Side-chain changes in a minibinder against a bacterial RNA 2',3'-cyclic phosphodiesterase

The starting design was a helical minibinder of 84 residues that lay across strands and loops of its target, a bacterial RNA 2',3'-cyclic phosphodiesterase. All structures were computer models, and every effect on binding was predicted from them rather than measured.

Target sequence: MRLFVAVCLPAEIRERLASVQDRLRRARADVSWVKPANLHVTVKFLGETEPKLLPRIRPVLADAARKATAFAVTLAGVGTFGGRIPRVVWVGIREGAERLAPLAVAVEEGLAGVGFPKEKRGFAGHFTLGRVRSPNNVEALLAALRDEPTAPLGTVPVDRFILMQSELHPSGSVYSEIEAYPLGEPEREERGKETRCESPS

Starting design: SLEEAAEKILEEKTEDEMFVALGETIEGLSKEQKRELFVELARGAREDAQSQEIVAEMGRSLADIGAFDSYEEAFNVFKSALNE

The two are predicted to dock like this:
């Protein structure tokens, strides 16, 4: 079974990203748009994995999640990049983005103990919305991108990560959830509770 | 060579940079050369699950621009190159 660990987007955030894609589709550029249901943050690829390893993987992921502190990231900004023409249409990950890489490192270190190698590629600071296939109508696409609001699209709570299964198919990967792992609560809540439990005399 | 071009694409730091490099590399290539490049990409991805996911999607992109007649054809070439 092919496995990976991800942070999934709330439905309302996926709907907002779908609305951005719908507006950009009006440019009629030649773009392969990522399905909103497939939008997620990959934390770690495990790859082809024997199902008998799941009992070793689960406690490692649970421990990594408990030791991490929940946070949030802000999605803002729509842009593109590429060489001679734009090739990628993206939405930015802004406030909180710097906390994603440490989470990925923690998961990776835990999984190294099970035998999963270190990731080859680093963490991207954006979500891909689509990939441009040709130069057709790219000037209209760029104009549509400039017209997109600069206000934040929303906040994504990173309060858990999910062990996912991927199945490779001709028309695209099909994902299914195996188990979710909640992150730990912020430390200030614990410190405040202990202060209240201090001798009131 | 197309083998060297595939290696350079697979060395990019991010998935999106890999797709940029793909787009640049295939400009001016024939249908047959695009197919050969894809075989080399699939071969180079054998040991890396992240690269395999990305190259599988590259096959769909190449099919969309006519290098393959269908997603299924591109996928069969991909799986064959992985020895599956």
């Amino acid at each position: 079974m092919r496995l990976f660990v991800a942070v999934c987007l709330p439905a309302e955030i996926r709907e907002r990203l779908a609305s951005v894609q719908d507006r950009l589709r009006r440019a009629r550029a030649d773009v392969s748009w990522v399905k909103p249901a497939n939008l997620h943050v990959t934390v770690k690829f495990l790859g082809e994995t024997e199902p008998k390893l799941l009992p070793r993987i689960r406690p490692v992921l649970a421990d990594a999640a408990r030791k991490a502190t929940a946070f949030a990231v802000t999605l803002a900004g729509v842009g593109t990049f590429g060489g001679r023409i734009p090739r990628v249409v993206w939405v930015g990950i802004r406030e909180g983005a710097e906390r994603l890489a440490p989470l990925a490192v923690a998961v990776e270190e835990g999984l190294a103990g099970v035998g999963f190698p270190k990731e080859k590629r680093g963490f991207a600071g954006h979500f891909t919305l689509g990939r441009v296939r040709s130069p057709n109508n790219v000037e209209a696409l760029l104009a549509a991108l400039r017209d997109e609001p600069t206000a934040p699209l929303g906040t994504v709570p990173v309060d858990r990560f999910i062990l996912m299964q991927s199945e490779l198919h001709p028309s695209g990967s099909v994902y299914s959830e195996i188990e979710a792992y909640p992150l730990g609560e912020p430390e200030r809540e614990e410190r405040g509770k202990e202060t209240r439990c201090e001798s009131p005399s | 060579s197309l083998e060297e071009a595939a290696e350079k694409i697979l060395e990019e730091k991010t998935e999106d940079e890999m797709f940029v490099a793909l787009g640049e590399t295939i400009e001016g290539l024939s249908k047959e050369q695009k197919r050969e490049l894809f075989v080399e990409l699939a071969r180079g991805a054998r040991e890396d699950a992240q690269s395999q996911e990305i190259v599988a999607e590259m096959g769909r992109s190449l099919a969309d621009i006519g290098a393959f007649d269908s997603y299924e054809e591109a996928f069969n070439v991909f799986k064959s190159a992985l020895n599956e």

The binder's second helix rested against target Phe81 and Val88. Its fourth helix ran past target Phe45, Arg121, Arg131 and Arg133, and its fifth met target Leu168 to Pro170. Each mutant was compared with the working design, the best one so far.

The first mutant was Asp64→Gln + Phe75→Leu. Binder Asp64 had formed a salt bridge with target Arg133, and binder Phe75 had covered target Leu168, His169 and Pro170. The pair was predicted to reduce binding. Gln64 hydrogen-bonded to target Ser32 and Arg133, while Leu75 reached only Leu168. Either the lost charge or the smaller hydrophobic surface could have been responsible.

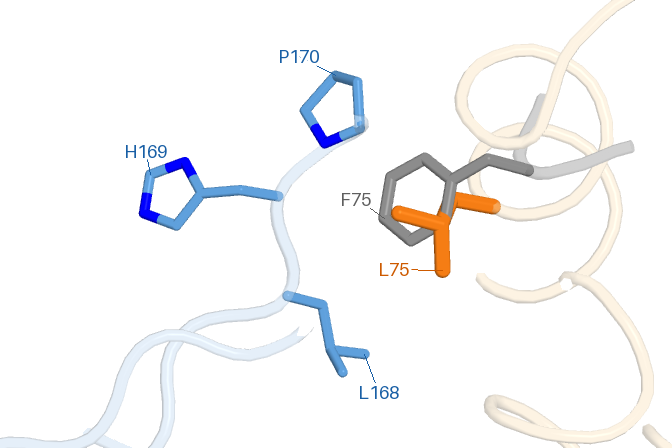
Phe75→Leu beside target Leu168, His169 and Pro170, with the old side chain gray, the new one orange and target residues blue. These views use one predicted model apiece and draw its polar contacts as dashes; some don't hold up in repeat predictions, and the text doesn't count them.

Glu27→Gln neutralized a binder loop residue that had paired with target Arg84. Following this change, the modelled complex showed essentially unchanged binding. Gln27 only grazed target Arg84 and Arg87, suggesting that the salt bridge had contributed little. Glu27 stayed.

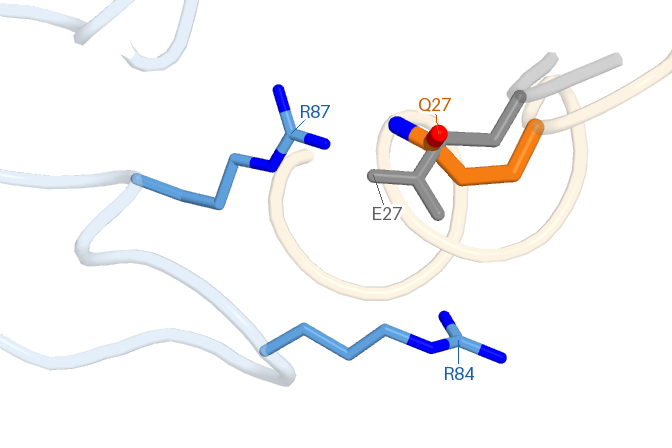
Glu27→Gln near target Arg84 and Arg87.

Asp16→Asn altered a second-helix residue that had lain against target Phe81 and Val88 and hydrogen-bonded to target His126. After the change, predicted affinity was lower. Asn16 kept all these partners, so the contacts did not explain the loss.

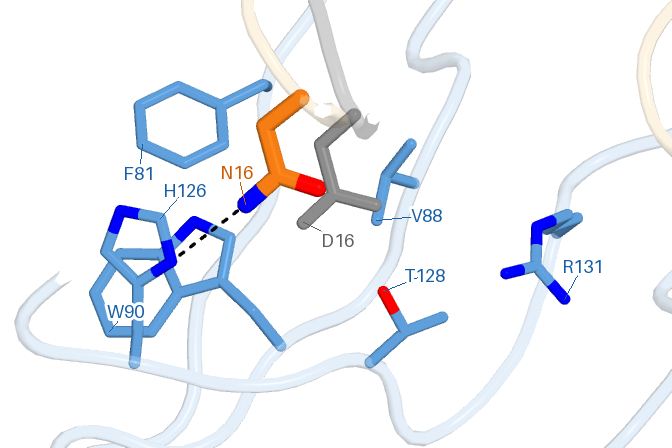
Asp16→Asn among target Phe81, Val88 and His126.

Arg60→Gln shortened a side chain that had hydrogen-bonded to the backbone of target His169 and touched Ser171 and Gly172. So changed, the binder was expected to bind less strongly. Gln60 scarcely reached target Gly172 and Ser173. Arginine's length and hydrogen-bond donors probably suited the backbone carbonyls of this turn.

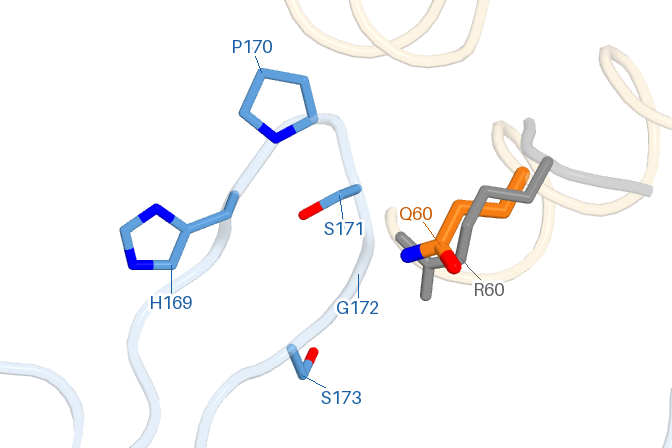
Arg60→Gln beside target His169 to Ser173.

Ala56→Phe enlarged a fourth-helix residue that had only brushed target Leu168. The prediction was enhanced binding. The ring settled against target Leu168, His169 and Gly172, apparently filling vacant space, and binder Arg60 now hydrogen-bonded to the backbone of target Pro170 and Ser171. This mutant became the working design.

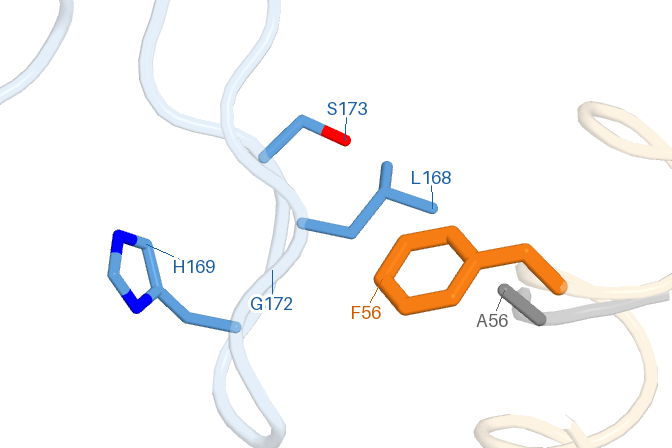
Ala56→Phe beside target Leu168, His169 and Gly172.

Asp16→Ala removed a carboxylate that, in the working design, had hydrogen-bonded to target His126 and Thr128 beside Phe81 and Val88. Following this change, the complex showed improved binding in the model. Ala16 gave up the hydrogen bonds but kept both hydrophobic partners. Burying a polar group there may have cost more than its bonds repaid. The change was carried forward.

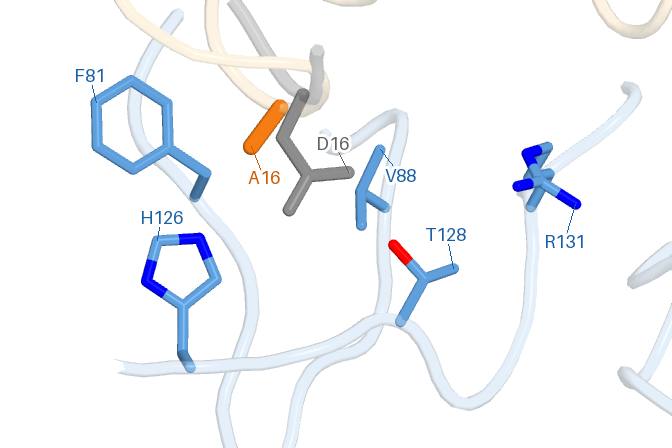
Asp16→Ala among target Phe81, Val88, His126 and Thr128.

Glu15→Pro + Glu17→Gln changed the residues on either side of binder Ala16. Glu15 had hydrogen-bonded to target Thr128 and formed a salt bridge with target Arg131, whereas Glu17 had no stable partner. After these changes, computed affinity was lower. Neither new residue held a lasting contact with the target. The loss of Glu15's interactions was a plausible cause, although neither change was tested alone.

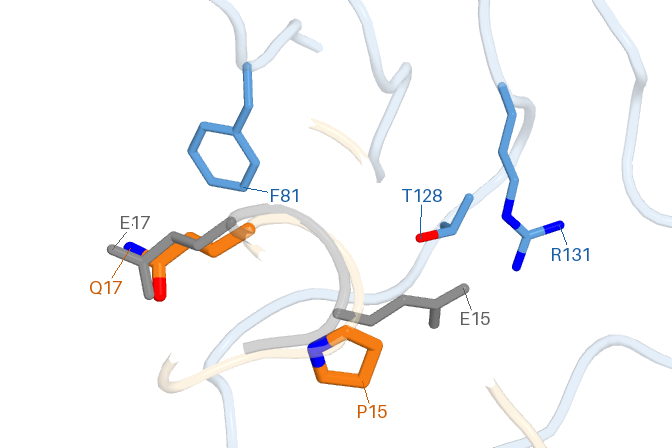
Glu15→Pro + Glu17→Gln near target Phe81, Thr128 and Arg131.

Gln50→Ile replaced a fourth-helix residue that had rested against target Phe45 and Arg121. With isoleucine, the binder was predicted to bind less strongly. Ile50 retained both neighbors and added target Glu119, but a hydrophobic side chain may have been poorly suited to these charged surroundings.

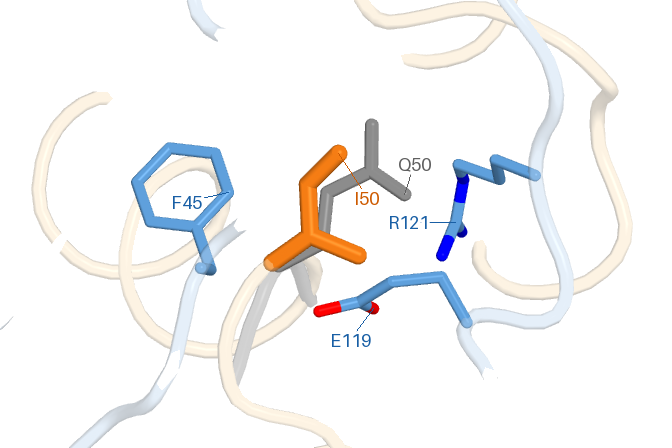
Gln50→Ile beside target Phe45, Glu119 and Arg121.

Arg60→Glu + Tyr71→Trp altered two binder residues facing the same target turn. Arg60 had bonded to the backbone of Pro170 and Ser171, and Tyr71 had leaned on Pro170. The prediction was greatly reduced binding. Glu60 hydrogen-bonded to target Ser173 instead, Trp71 shifted to Ser171 and Gly172, and binder Phe56 lost touch with target His169 and Gly172. The fit around the turn seemed disturbed, with each change's share unknown.

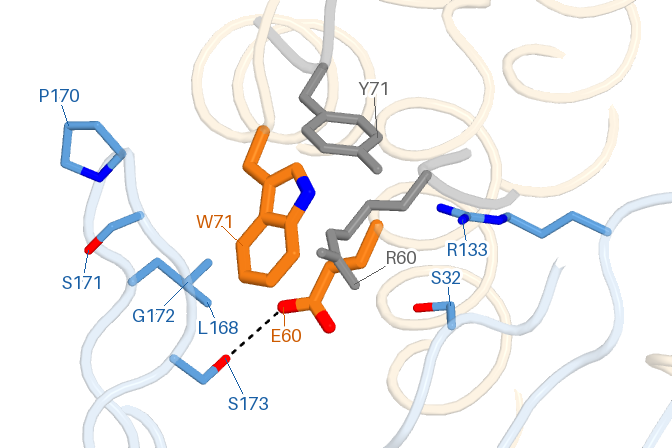
Arg60→Glu + Tyr71→Trp around target Leu168 and Pro170 to Ser173.

Val20→Thr introduced a hydroxyl into a second-helix residue that had touched target Phe81, Gly82 and Arg87. Following the change, the modelled complex showed about the same binding. Thr20 kept only Arg87, so the other contacts appeared to matter little. Val20 was retained.

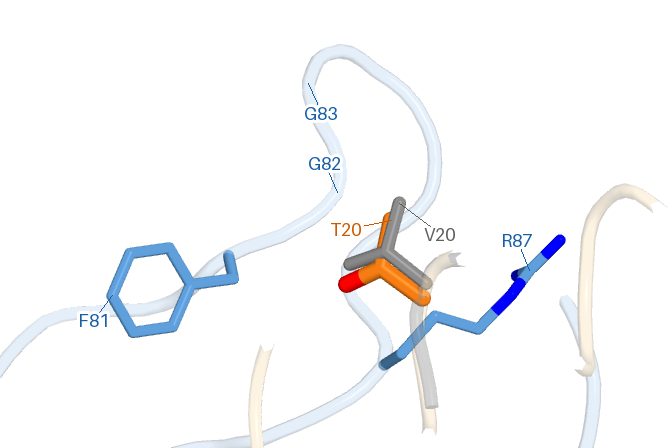
Val20→Thr near target Phe81, Gly82 and Arg87.

Tyr71→Phe removed the hydroxyl from the binder ring lying against target Pro170. After this change, predicted affinity was much lower. Phe71 still touched Pro170, but binder Phe56 lost target Gly172 and binder Arg60 lost its bond to the backbone of target Ser171. The hydroxyl may have helped organize its neighbors, though it had no evident hydrogen bond to the target, and the size of the loss remained unexplained.

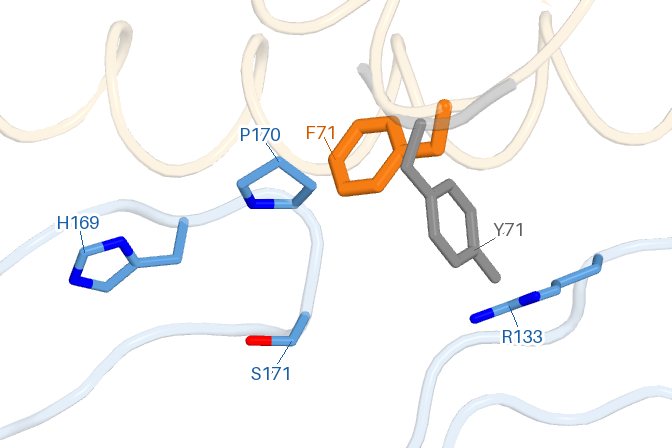
Tyr71→Phe beside target His169, Pro170 and Ser171.

Ala49→Lys + Arg60→Trp changed two fourth-helix residues. Ala49 had sat against target Phe45, and Arg60 had held the backbone of target Pro170 and Ser171. With both changes, the binder was expected to bind far less strongly. The model could not place it reliably, so no new contacts could be read. Crowding at Phe45 and the loss of arginine's hydrogen bonds were both possible causes.

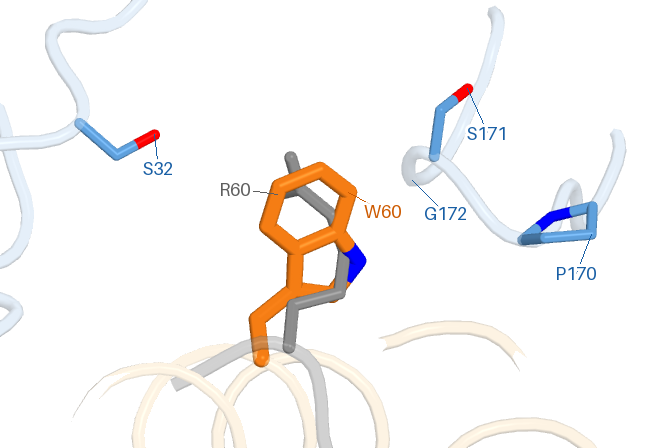
Arg60→Trp near target Pro170, Ser171 and Gly172.

Ser51→Glu + Ser61→Asp added negative charge to the fourth helix. Ser51 had hydrogen-bonded to target Arg121, and Ser61 had made no persistent contact. The pair was predicted to enhance binding. Glu51 formed salt bridges with target Lys120 and Arg121, and Asp61 with target Arg131, which lost its bridge to binder Glu15. Matching this basic surface probably accounted for the gain, although the two contributions were not separated. Both changes entered the working design.

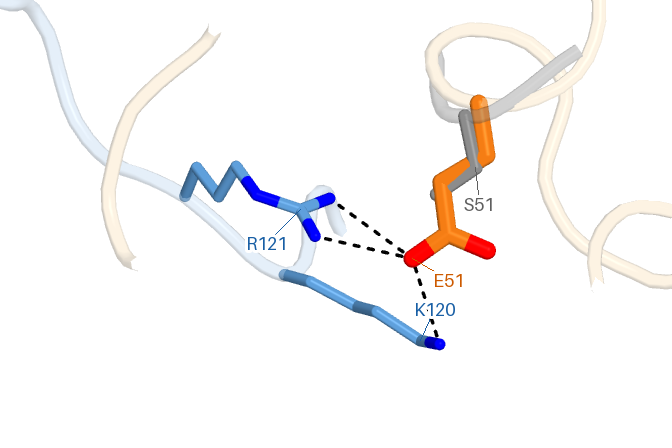
Ser51→Glu beside target Lys120 and Arg121.

Leu10→Gln changed a first-helix residue whose backbone had hydrogen-bonded to target Arg121. Following the change, the complex showed impaired binding in the model. The backbone bond survived, while binder Asp48 lost contact with target Lys120. Leucine may have supported the binder's local shape, but the contacts gave no clear explanation.

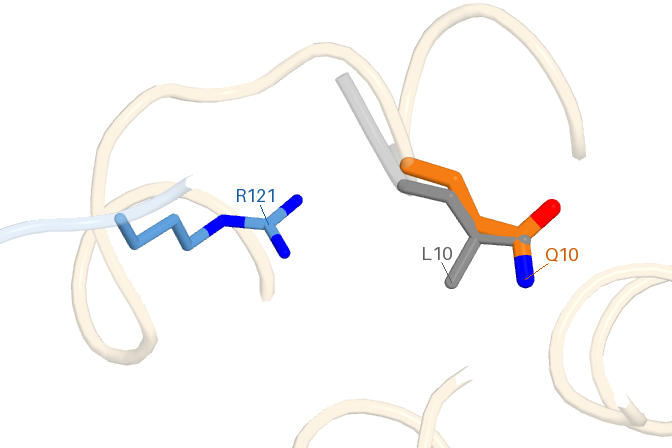
Leu10→Gln near target Arg121.

Ala49→Leu enlarged the binder side chain facing target Phe45. After this change, computed affinity was much lower. Leu49 extended to target Leu46 and Gly47, and binder Gln52 lost its hydrogen bond to target Arg2. The added contacts probably reflected crowding, consistent with the earlier mutant containing Lys49.

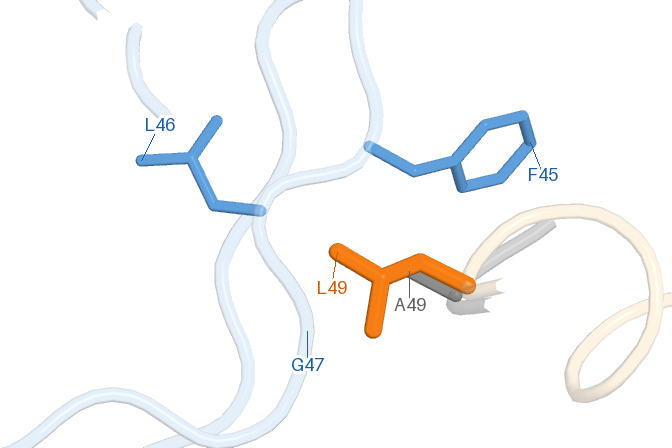
Ala49→Leu against target Phe45, Leu46 and Gly47.

Ala16→Gln + Gln50→Phe replaced binder residues that had touched target Phe81 and Val88, and target Phe45, respectively. The resulting binder was predicted to bind less strongly. Gln16 hydrogen-bonded to target His126, and Phe50 reached target Glu119 and Arg121. Neither effect was isolated, but the result agreed with the earlier costs of a polar residue at position 16 and a hydrophobic one at position 50.

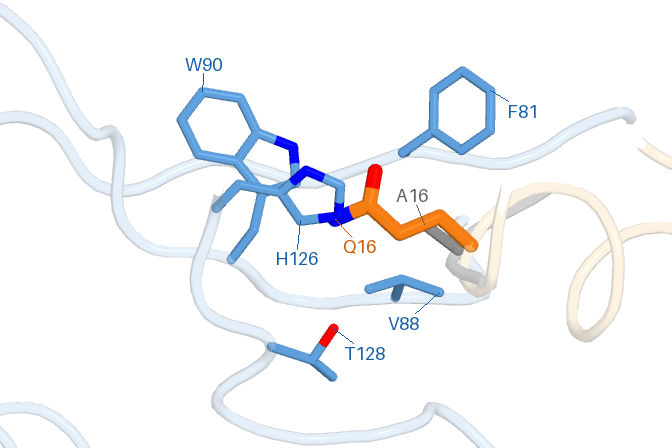
Ala16→Gln among target Phe81, Val88 and His126.

The best design overall carried Asp16→Ala + Ser51→Glu + Ala56→Phe + Ser61→Asp. Its predicted binding was far better than that of the starting design, and its interface was modelled with confidence.

Final design: SLEEAAEKILEEKTEAEMFVALGETIEGLSKEQKRELFVELARGAREDAQEQEIVFEMGRDLADIGAFDSYEEAFNVFKSALNE

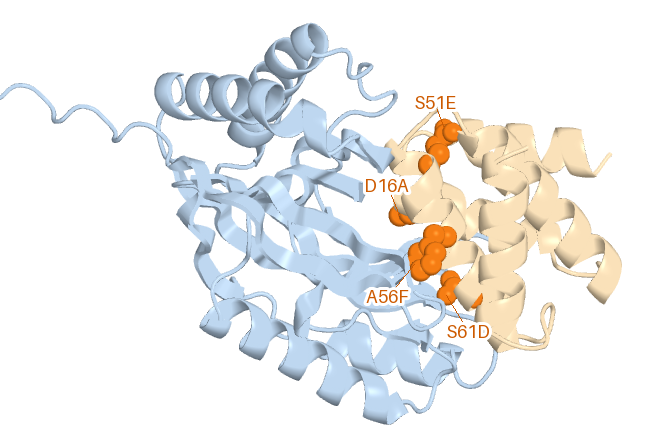
The final complex, with the target pale blue, the binder pale orange and the side chains that differ from the start as orange spheres.

For this target, the predictions favored a close fit around Leu168 to Gly172, supplied by an aromatic ring at binder position 56, arginine at 60 and tyrosine at 71. They also favored acidic residues at binder positions 51 and 61, tested together, facing target Lys120, Arg121 and Arg131. Alanine was preferred at binder position 16, against target Phe81 and Val88, and at 49, against target Phe45. Binder Leu10 and Gln50 were best left alone, as were Glu15, Asp64 and Phe75 on the weaker evidence of paired changes, while positions 20 and 27 tolerated conservative substitutions. The changes to avoid, by these predictions, were bulk at 49, polar groups at 16, hydrophobic residues at 50 and replacement of Arg60 or Tyr71.